Mutating a minibinder against a family 6 carbohydrate binding module

The target was a family 6 carbohydrate binding module from Flavobacteriaceae, possibly one domain of a larger protein. Its site for the binder consisted mainly of loops and neighboring strands, together with a hydrophobic helix.

Target sequence: MKFIITLFLSLFLFSCQQKENKETPQTSVDNAEPVLAPENKNEEETKENKQIEDTIVMSFKNEKGLYAAEGSIDSIHSKVYVKFKNEDLGKLTAKIITTTGKGNIRFNQVIYPDKSSDGPFGMDLKIDLNQKGNHILVIGHSLMADNPYWGKFKVELENK

Starting binder, 66 residues: PSEVERMMMDYQRRFMAEMMVLMMNREKKAERGEPAWTDQERKTYREMMQEFREKMEEFERLMEQQ

Predicted structure:
């Protein structure tokens, strides 16, 4: 057992020298349309951000000044894309909230307006917003953890 | 290899895939003039390493019960 762990760590360190040479093995390729269409699909008295299929468009801030939405992740929609457009540079703080506060669900990726990306993160993230425009946060599951989280969650964004 | 050993090797492959994404993104940021690791990146790395250690200890225990 010790030799297997030691060998894996050595291979892992050498994998850091495996230059991808402009290759992105887990980057989302579908950044074609950062849609910010705050449609008035909300026919209720309150304006709220809703998930349509696998996407949440964050158009409205709540009373606390946060973008917030309830989302759902399942085997058909095993990724949830959270789209927002920032008007100001600054910092983004984002959280995924489940009923237990835990689970195999996280921000796997951020996709910036220039189509570059970063990740993975955890159930929270803090990043700099150095570009104005459309951003996408990709919510999904870690391959390293057991038991993907399925069901409802809340997502909150704070853009300062 | 035993069933436990196959599960362990599959997990190690998944771990390497996940870590490679983090490292490739870190390298891209260094190439763009951001060489220092952020607190968020260090936290992510530490959590991945902690999860990996816990899982390897679980596999070791299971292999000793074979």
């Amino acid at each position: 057992m010790k030799f297997i762990i030691t060998l894996f760590l050595s291979l892992f360190l050498f994998s850091c020298q495996q230059k991808e040479n402009k290759e992105t093995p887990q980057t989302s390729v579908d950044n074609a349309e950062p849609v910010l269409a705050p449609e008035n699909k909300n026919e209720e008295e309150t304006k709220e951000n809703k998930q349509i299929e696998d996407t949440i468009v964050m158009s409205f801030k709540n009373e606390k000044g946060l973008y917030a939405a309830e989302g759902s992740i399942d085997s058909i929609h095993s990724k949830v894309y959270v789209k927002f457009k920032n008007e100001d540079l600054g910092k983004l703080t984002a959280k995924i909230i489940t009923t237990t506060g835990k689970g195999n669900i996280r921000f796997n990726q951020v996709i910036y307006p220039d189509k570059s990306s970063d990740g993975p993160f955890g159930m929270d993230l803090k990043i700099d917003l150095n570009q104005k425009g459309n951003h996408i946060l990709v919510i999904g599951h870690s391959l390293m953890a057991d038991n993907p989280y399925w069901g409802k969650f809340k997502v909150e964004l704070e853009n300062k | 290899p035993s069933e436990v050993e196959r599960m362990m090797m599959d997990y190690q492959r998944r771990f390497m895939a996940e870590m490679m994404v983090l490292m490739m993104n870190r390298e891209k940021k260094a190439e763009r003039g951001e060489p220092a690791w952020t607190d968020q990146e260090r936290k992510t790395y530490r959590e991945m390493m902690q999860e990996f250690r816990e899982k390897m200890e679980e596999f070791e225990r299971l292999m000793e019960q074979q």

Two binder helices faced the target's loops around Pro120 and Met144, where nonpolar side chains lay among charged ones such as Arg106, Asp118 and Asp146. Each variant carried one or two binder mutations and was compared with its parent, the best design so far, here called the incumbent. All structures and all effects on binding were computed, not measured.

The first variant changed arginine 14 to tyrosine in helix 1, where the arginine rested against the target's Leu143. It underperformed in silico and could not be placed reliably on the target. A rigid ring may have been a poor substitute for arginine's flexible hydrocarbon stem.

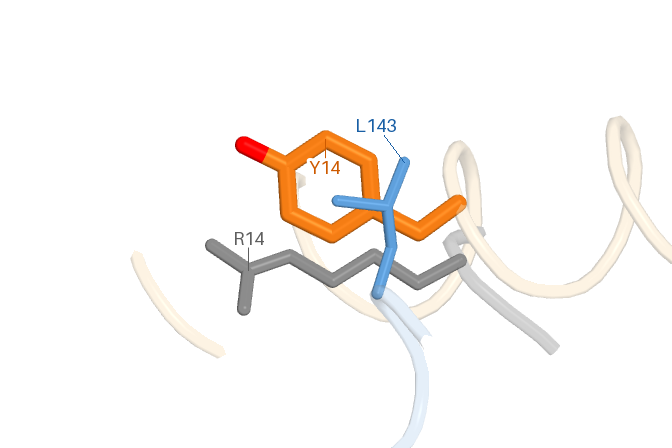
Arginine 14 to tyrosine beside Leu143, with the old side chain gray, the new one orange and the target blue. In every panel, a dashed line is a polar contact in that particular model; some don't hold up in repeat predictions, and the text doesn't count them.

In helix 2, threonine 44 to glutamine replaced a small residue lying on the target's Pro120. The variant came out behind in the prediction. Its placement was uncertain, so no new contacts could explain the loss.

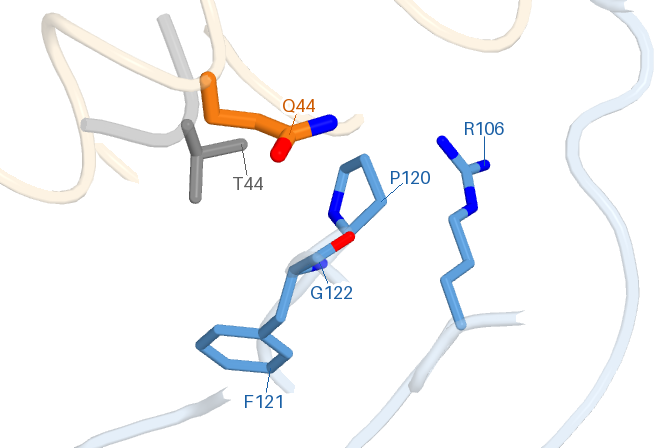
Threonine 44 to glutamine, with target Arg106, Pro120, Phe121 and Gly122.

Arginine 14 to asparagine revisited the contact with target Leu143. This was computed to be unfavorable, and no trustworthy complex emerged. Asparagine was perhaps too short and polar to cover the leucine.

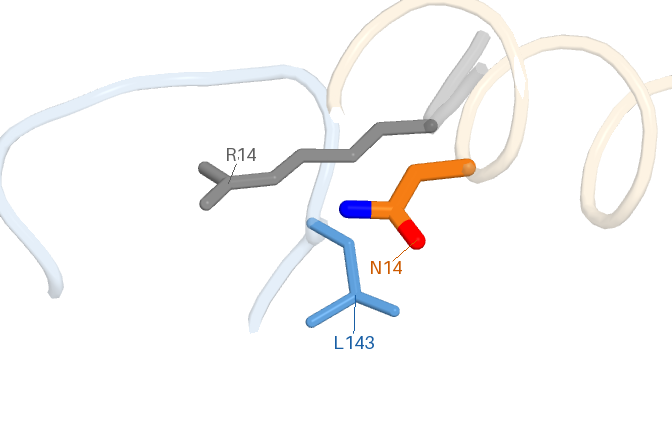
Arginine 14 to asparagine beside target Leu143.

Threonine 44 to tryptophan put a large aromatic residue at the position touching target Pro120. It was inferior by the score, with no dependable pose. The indole may have been hard to accommodate against the loop.

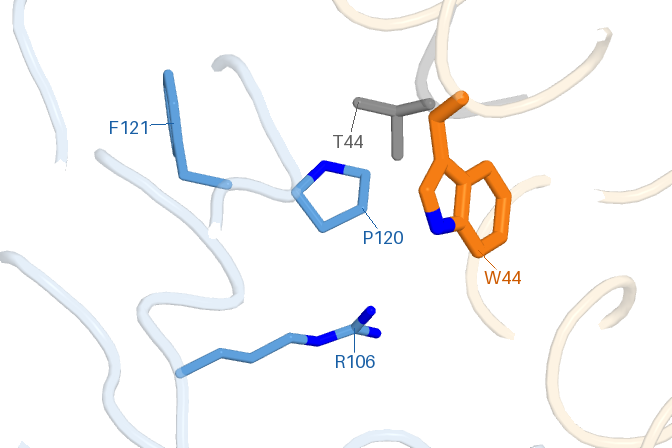
Threonine 44 to tryptophan, with target Arg106, Pro120 and Phe121.

Further along helix 2, lysine 55 to tyrosine replaced the salt-bridge partner of target Asp146. The variant underperformed in silico and its docking was unresolved. Neutral tyrosine cannot complement a carboxylate's charge, which plausibly accounted for the cost.

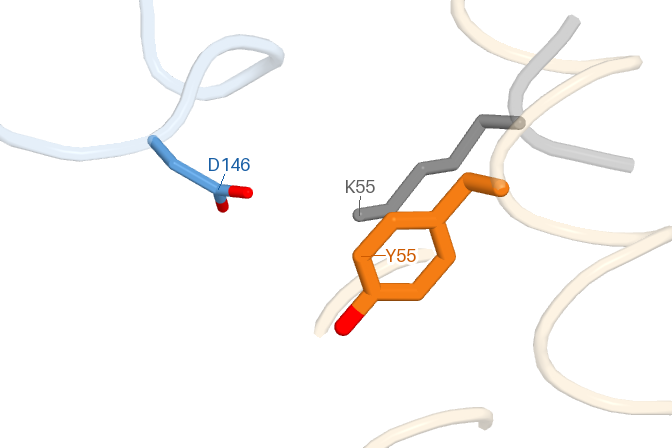
Lysine 55 to tyrosine beside target Asp146.

Asparagine 25 to isoleucine altered a helix 1 residue that leaned on target Asp118 and hydrogen-bonded to the backbone of Gly119. It came out far behind in the prediction. No reliable complex was obtained, but isoleucine's side chain cannot form hydrogen bonds, a likely handicap at this polar spot.

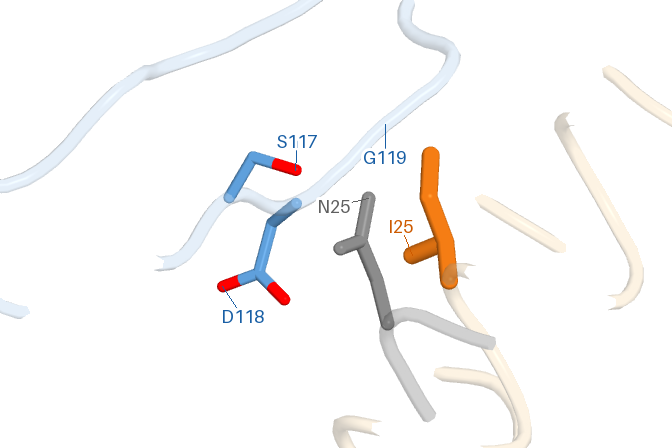
Asparagine 25 to isoleucine, with target Ser117, Asp118 and Gly119.

One turn away, lysine 29 to arginine exchanged the residue salt-bridged to target Asp118. The mutation was computed to be strongly unfavorable and left the pose in doubt. Since the charge was preserved, the size or geometry of the charged group may have mattered.

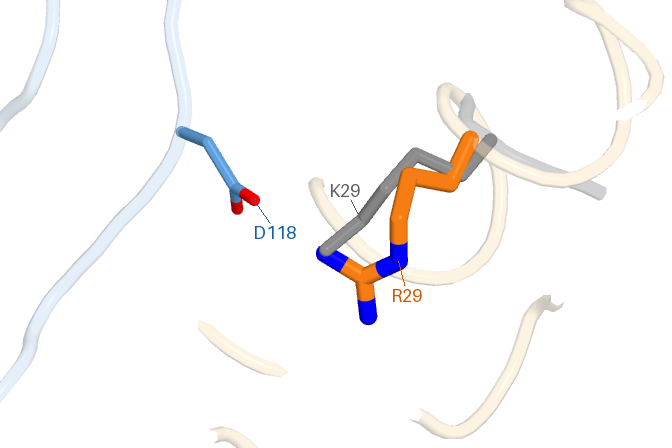
Lysine 29 to arginine near target Asp118, with the variant superimposed on the earlier pose.

Methionine 49 to aspartate introduced a charge at a helix 2 position with no consistent target contact. It was about level by the score and was not kept. The binder shifted, but the aspartate found no lasting partner either, which may explain the indifference.

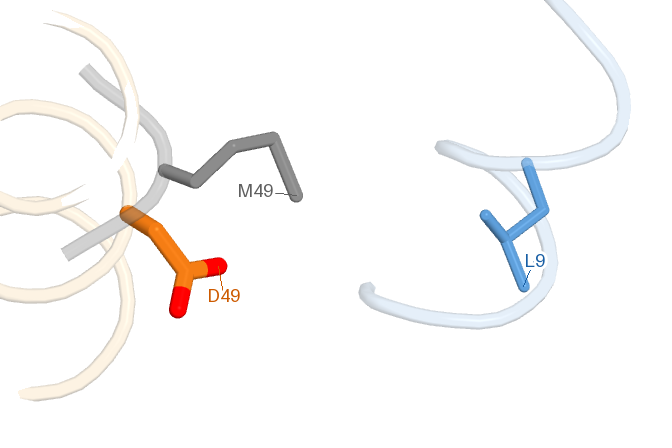
Methionine 49 to aspartate, with target Leu9.

The next variant combined arginine 14 to histidine with leucine 22 to histidine, at helix 1 positions touching target Leu143 and Pro120, respectively. It underperformed badly in silico and had no convincing placement. Polar rings probably served these nonpolar contacts poorly, although the two effects could not be separated.

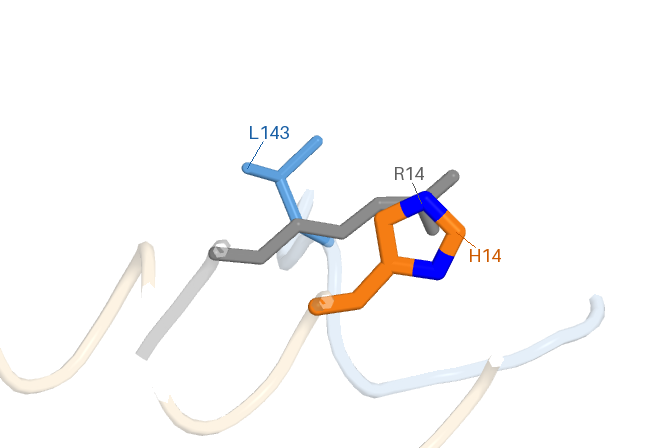
Arginine 14 to histidine beside target Leu143.

Lysine 29 to phenylalanine was paired with glutamate 51 to isoleucine. The lysine had bridged to target Asp118, while the glutamate, in helix 2, lay against target Met144. The pair was far inferior by the score, and its contacts could not be established. Losing Lys29 was a plausible cause, given the arginine result, but Ile51 may have contributed.

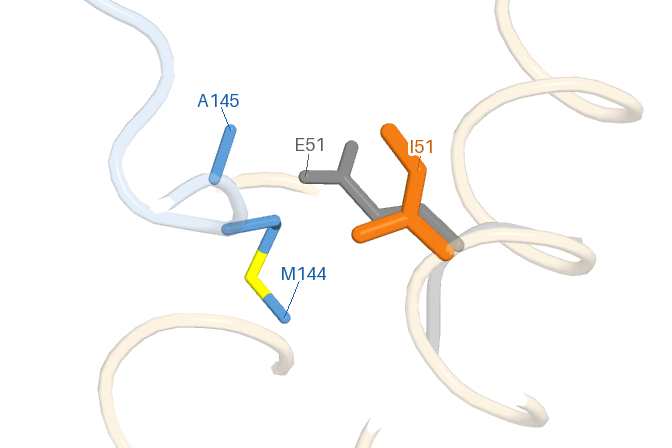
Glutamate 51 to isoleucine, with target Met144 and Ala145.

Methionine 20 to arginine changed a helix 1 residue that only grazed target Gln18. The prediction was essentially a tie, and the starting design remained the incumbent. The arginine settled against target Glu20, a peripheral contact that apparently added little.

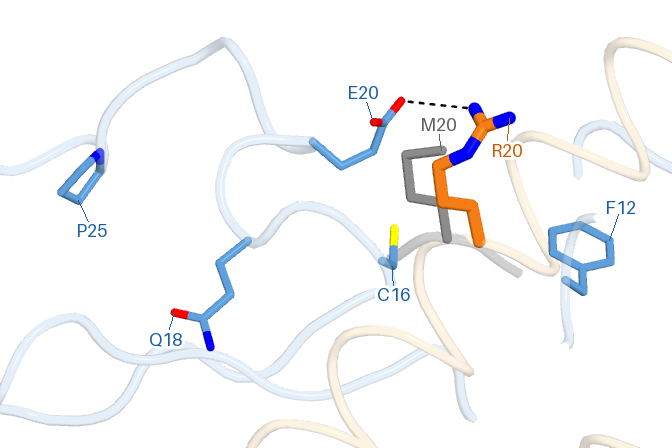
Methionine 20 to arginine, with target Phe12, Cys16, Gln18, Glu20 and Pro25.

Glutamate 27 to methionine, also in helix 1, replaced an acid sitting close to the target's Glu20. This variant came out ahead in the prediction and became the incumbent. The pose moved and Met27 made no persistent contact, so the benefit probably came from relieving repulsion between like charges.

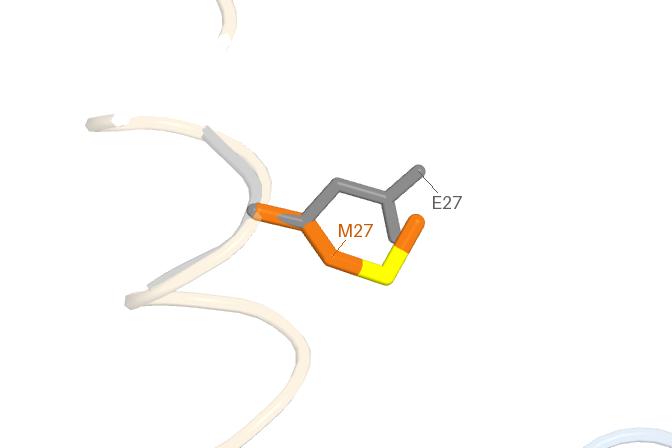
Glutamate 27 to methionine, with the old binder superimposed on the new pose and no target residue near enough to draw.

On that background came glutamine 40 to arginine. This helix 2 glutamine touched target Phe121 and Leu125 and hydrogen-bonded to the backbone of Lys126. The mutation was computed to be unfavorable. In a shifted pose, Arg40 still touched Phe121, bridged to target Asp118 and bonded to the Pro120 backbone. However, binder Val21 lost its contact with Pro120, and binder Lys43 its salt bridge to target Asp124. The new interactions seemingly failed to repay those displaced.

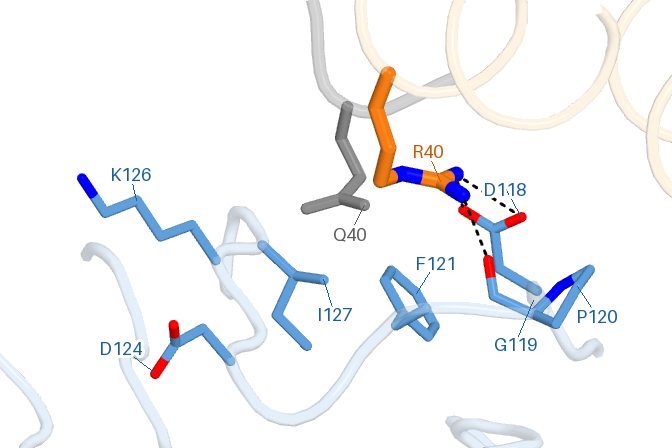
Glutamine 40 to arginine, with target residues including Asp118, Pro120, Phe121, Asp124 and Lys126.

Glutamate 41 to proline and threonine 44 to glutamine were then made together in helix 2. The glutamate sat near the like-charged target Asp118, while the threonine lay on target Pro120 and bonded to its backbone. The variant outperformed the incumbent in silico, and both mutations were carried forward. Pro41 had no stable partner, and Gln44 spanned target Pro120 and Phe121. As the binder moved, its Arg26 gained a salt bridge to Asp118 and its Gln40 packed against target Lys126, although the Val21 and Lys43 contacts were lost here too. Reduced repulsion may have helped, but neither mutation could be credited alone, since Gln44 had been unfavorable by itself on a different background and Pro41 was never isolated.

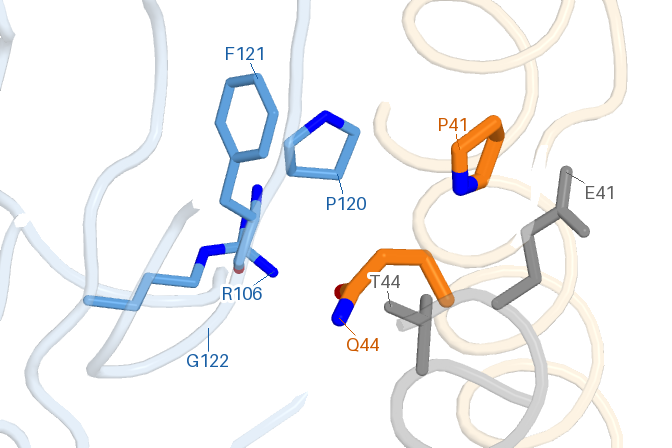
Threonine 44 to glutamine and glutamate 41 to proline, with target Arg106, Pro120, Phe121 and Gly122.

Glutamate 60 to arginine reversed a charge late in helix 2, where there was no regular target contact. Superior by the score, this became the incumbent. The pose shifted, yet the arginine also lacked a steady partner, leaving the gain unexplained by contacts.

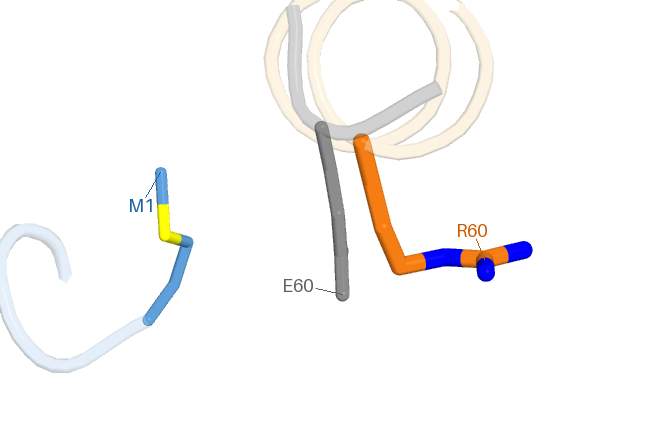
Glutamate 60 to arginine, with target Met1.

Glutamate 51 to glutamine neutralized a side chain resting on target Met144. It was computed to be favorable and was retained. Gln51 only brushed target Ser142, Met144 and Ala145, but in the adjusted pose binder Tyr11 gained a hydrogen bond to the Met144 backbone. Removing the charge may have let the binder sit better against this loop.

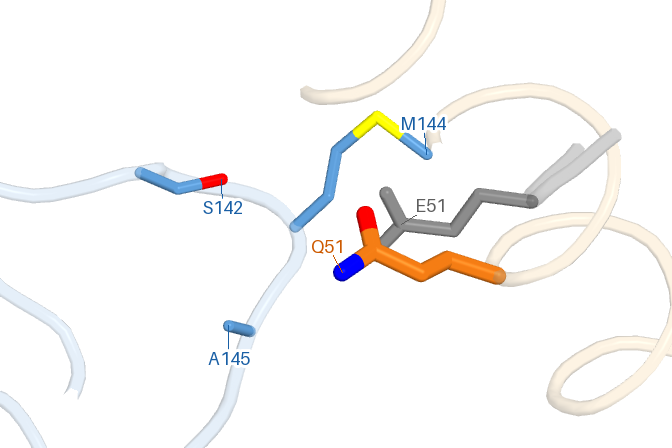
Glutamate 51 to glutamine, with target Ser142, Met144 and Ala145.

Phenylalanine 15 to proline replaced a helix 1 ring that contacted target Phe8 and Met144. The variant fell far behind in the prediction. Pro15 still touched Met144 but not Phe8, the pose changed, and binder Tyr11 lost both its packing and its hydrogen bond with Met144. Proline lacks a backbone amide hydrogen and probably distorted the helix, besides removing a broad nonpolar surface.

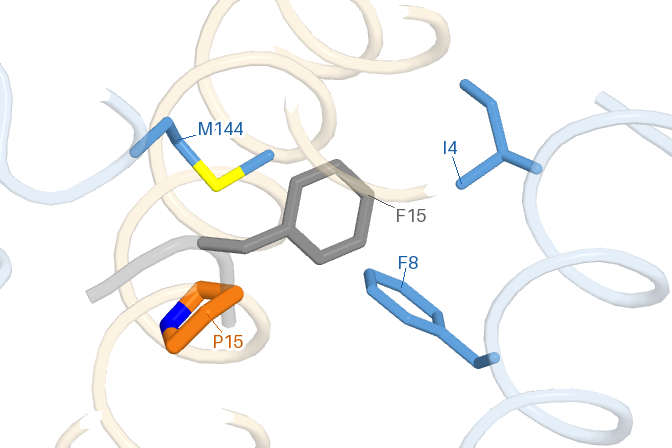
Phenylalanine 15 to proline, with target Ile4, Phe8 and Met144.

Next door, methionine 16 to histidine altered a residue nestled against target Leu7 and Leu11. It performed about equally in silico, and the incumbent stood. The binder shifted and His16 kept no consistent contact, suggesting that the methionine's packing was dispensable.

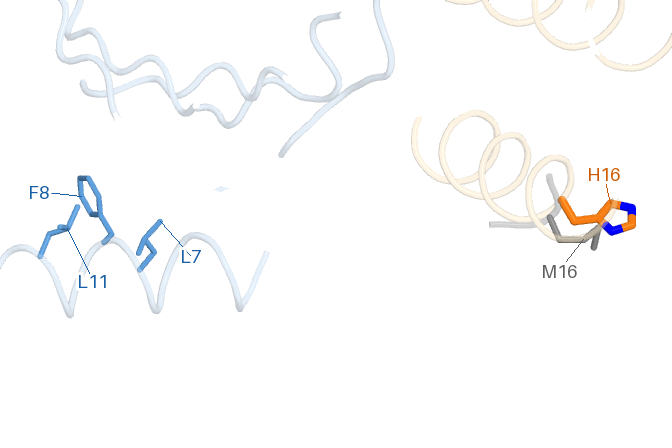
Methionine 16 to histidine, with target Leu7, Phe8 and Leu11.

The best design overall carried Met27, Pro41, Gln44, Gln51 and Arg60. It was far superior to the start by the score, and its interface was predicted with confidence.

Final binder: PSEVERMMMDYQRRFMAEMMVLMMNRMKKAERGEPAWTDQPRKQYREMMQQFREKMEEFRRLMEQQ

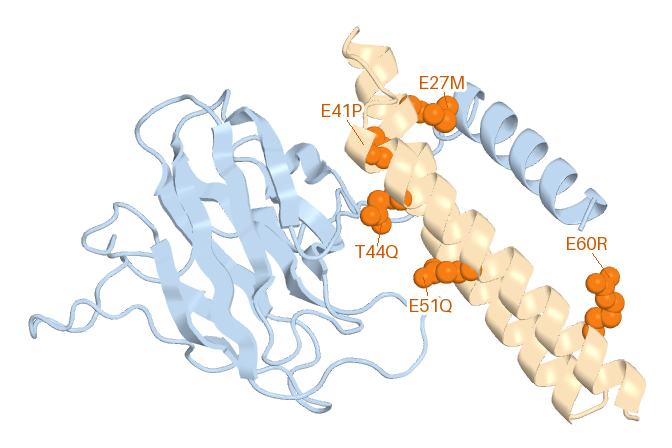
The final complex, with the target pale blue, the binder pale orange and side chains that differ from the start as orange spheres.

The predictions favored a binder that covered both target loops with nonpolar surface. Its Tyr11, Phe15 and Met48 lay on Met144, Arg14 on Leu143, Leu22 on Pro120, and Gln40 and Gln44 on Phe121. Polar groups on binder Tyr11, Arg14, Glu18, Asn25 and Gln40 accompanied hydrogen bonds to the target backbone. The target's charges met their opposites, with binder Glu18 at Arg106, Arg26 and Lys29 at Asp118, and Lys55 at Asp146. Of these binder residues, Arg14, Phe15, Asn25, Lys29, Gln40 and Lys55 were preferred over every single replacement tried, whereas Tyr11, Glu18, Arg26 and Met48 went untested.

The predictions also favored giving up binder glutamates, for neutral methionine at 27, glutamine at 51 and arginine at 60, and for proline at 41 when paired with Gln44. They argued against proline at 15, a hydrophobic residue at 25, a bulky ring at 44 and loss of the positive charge at 55, and at 29 even arginine was no substitute for lysine.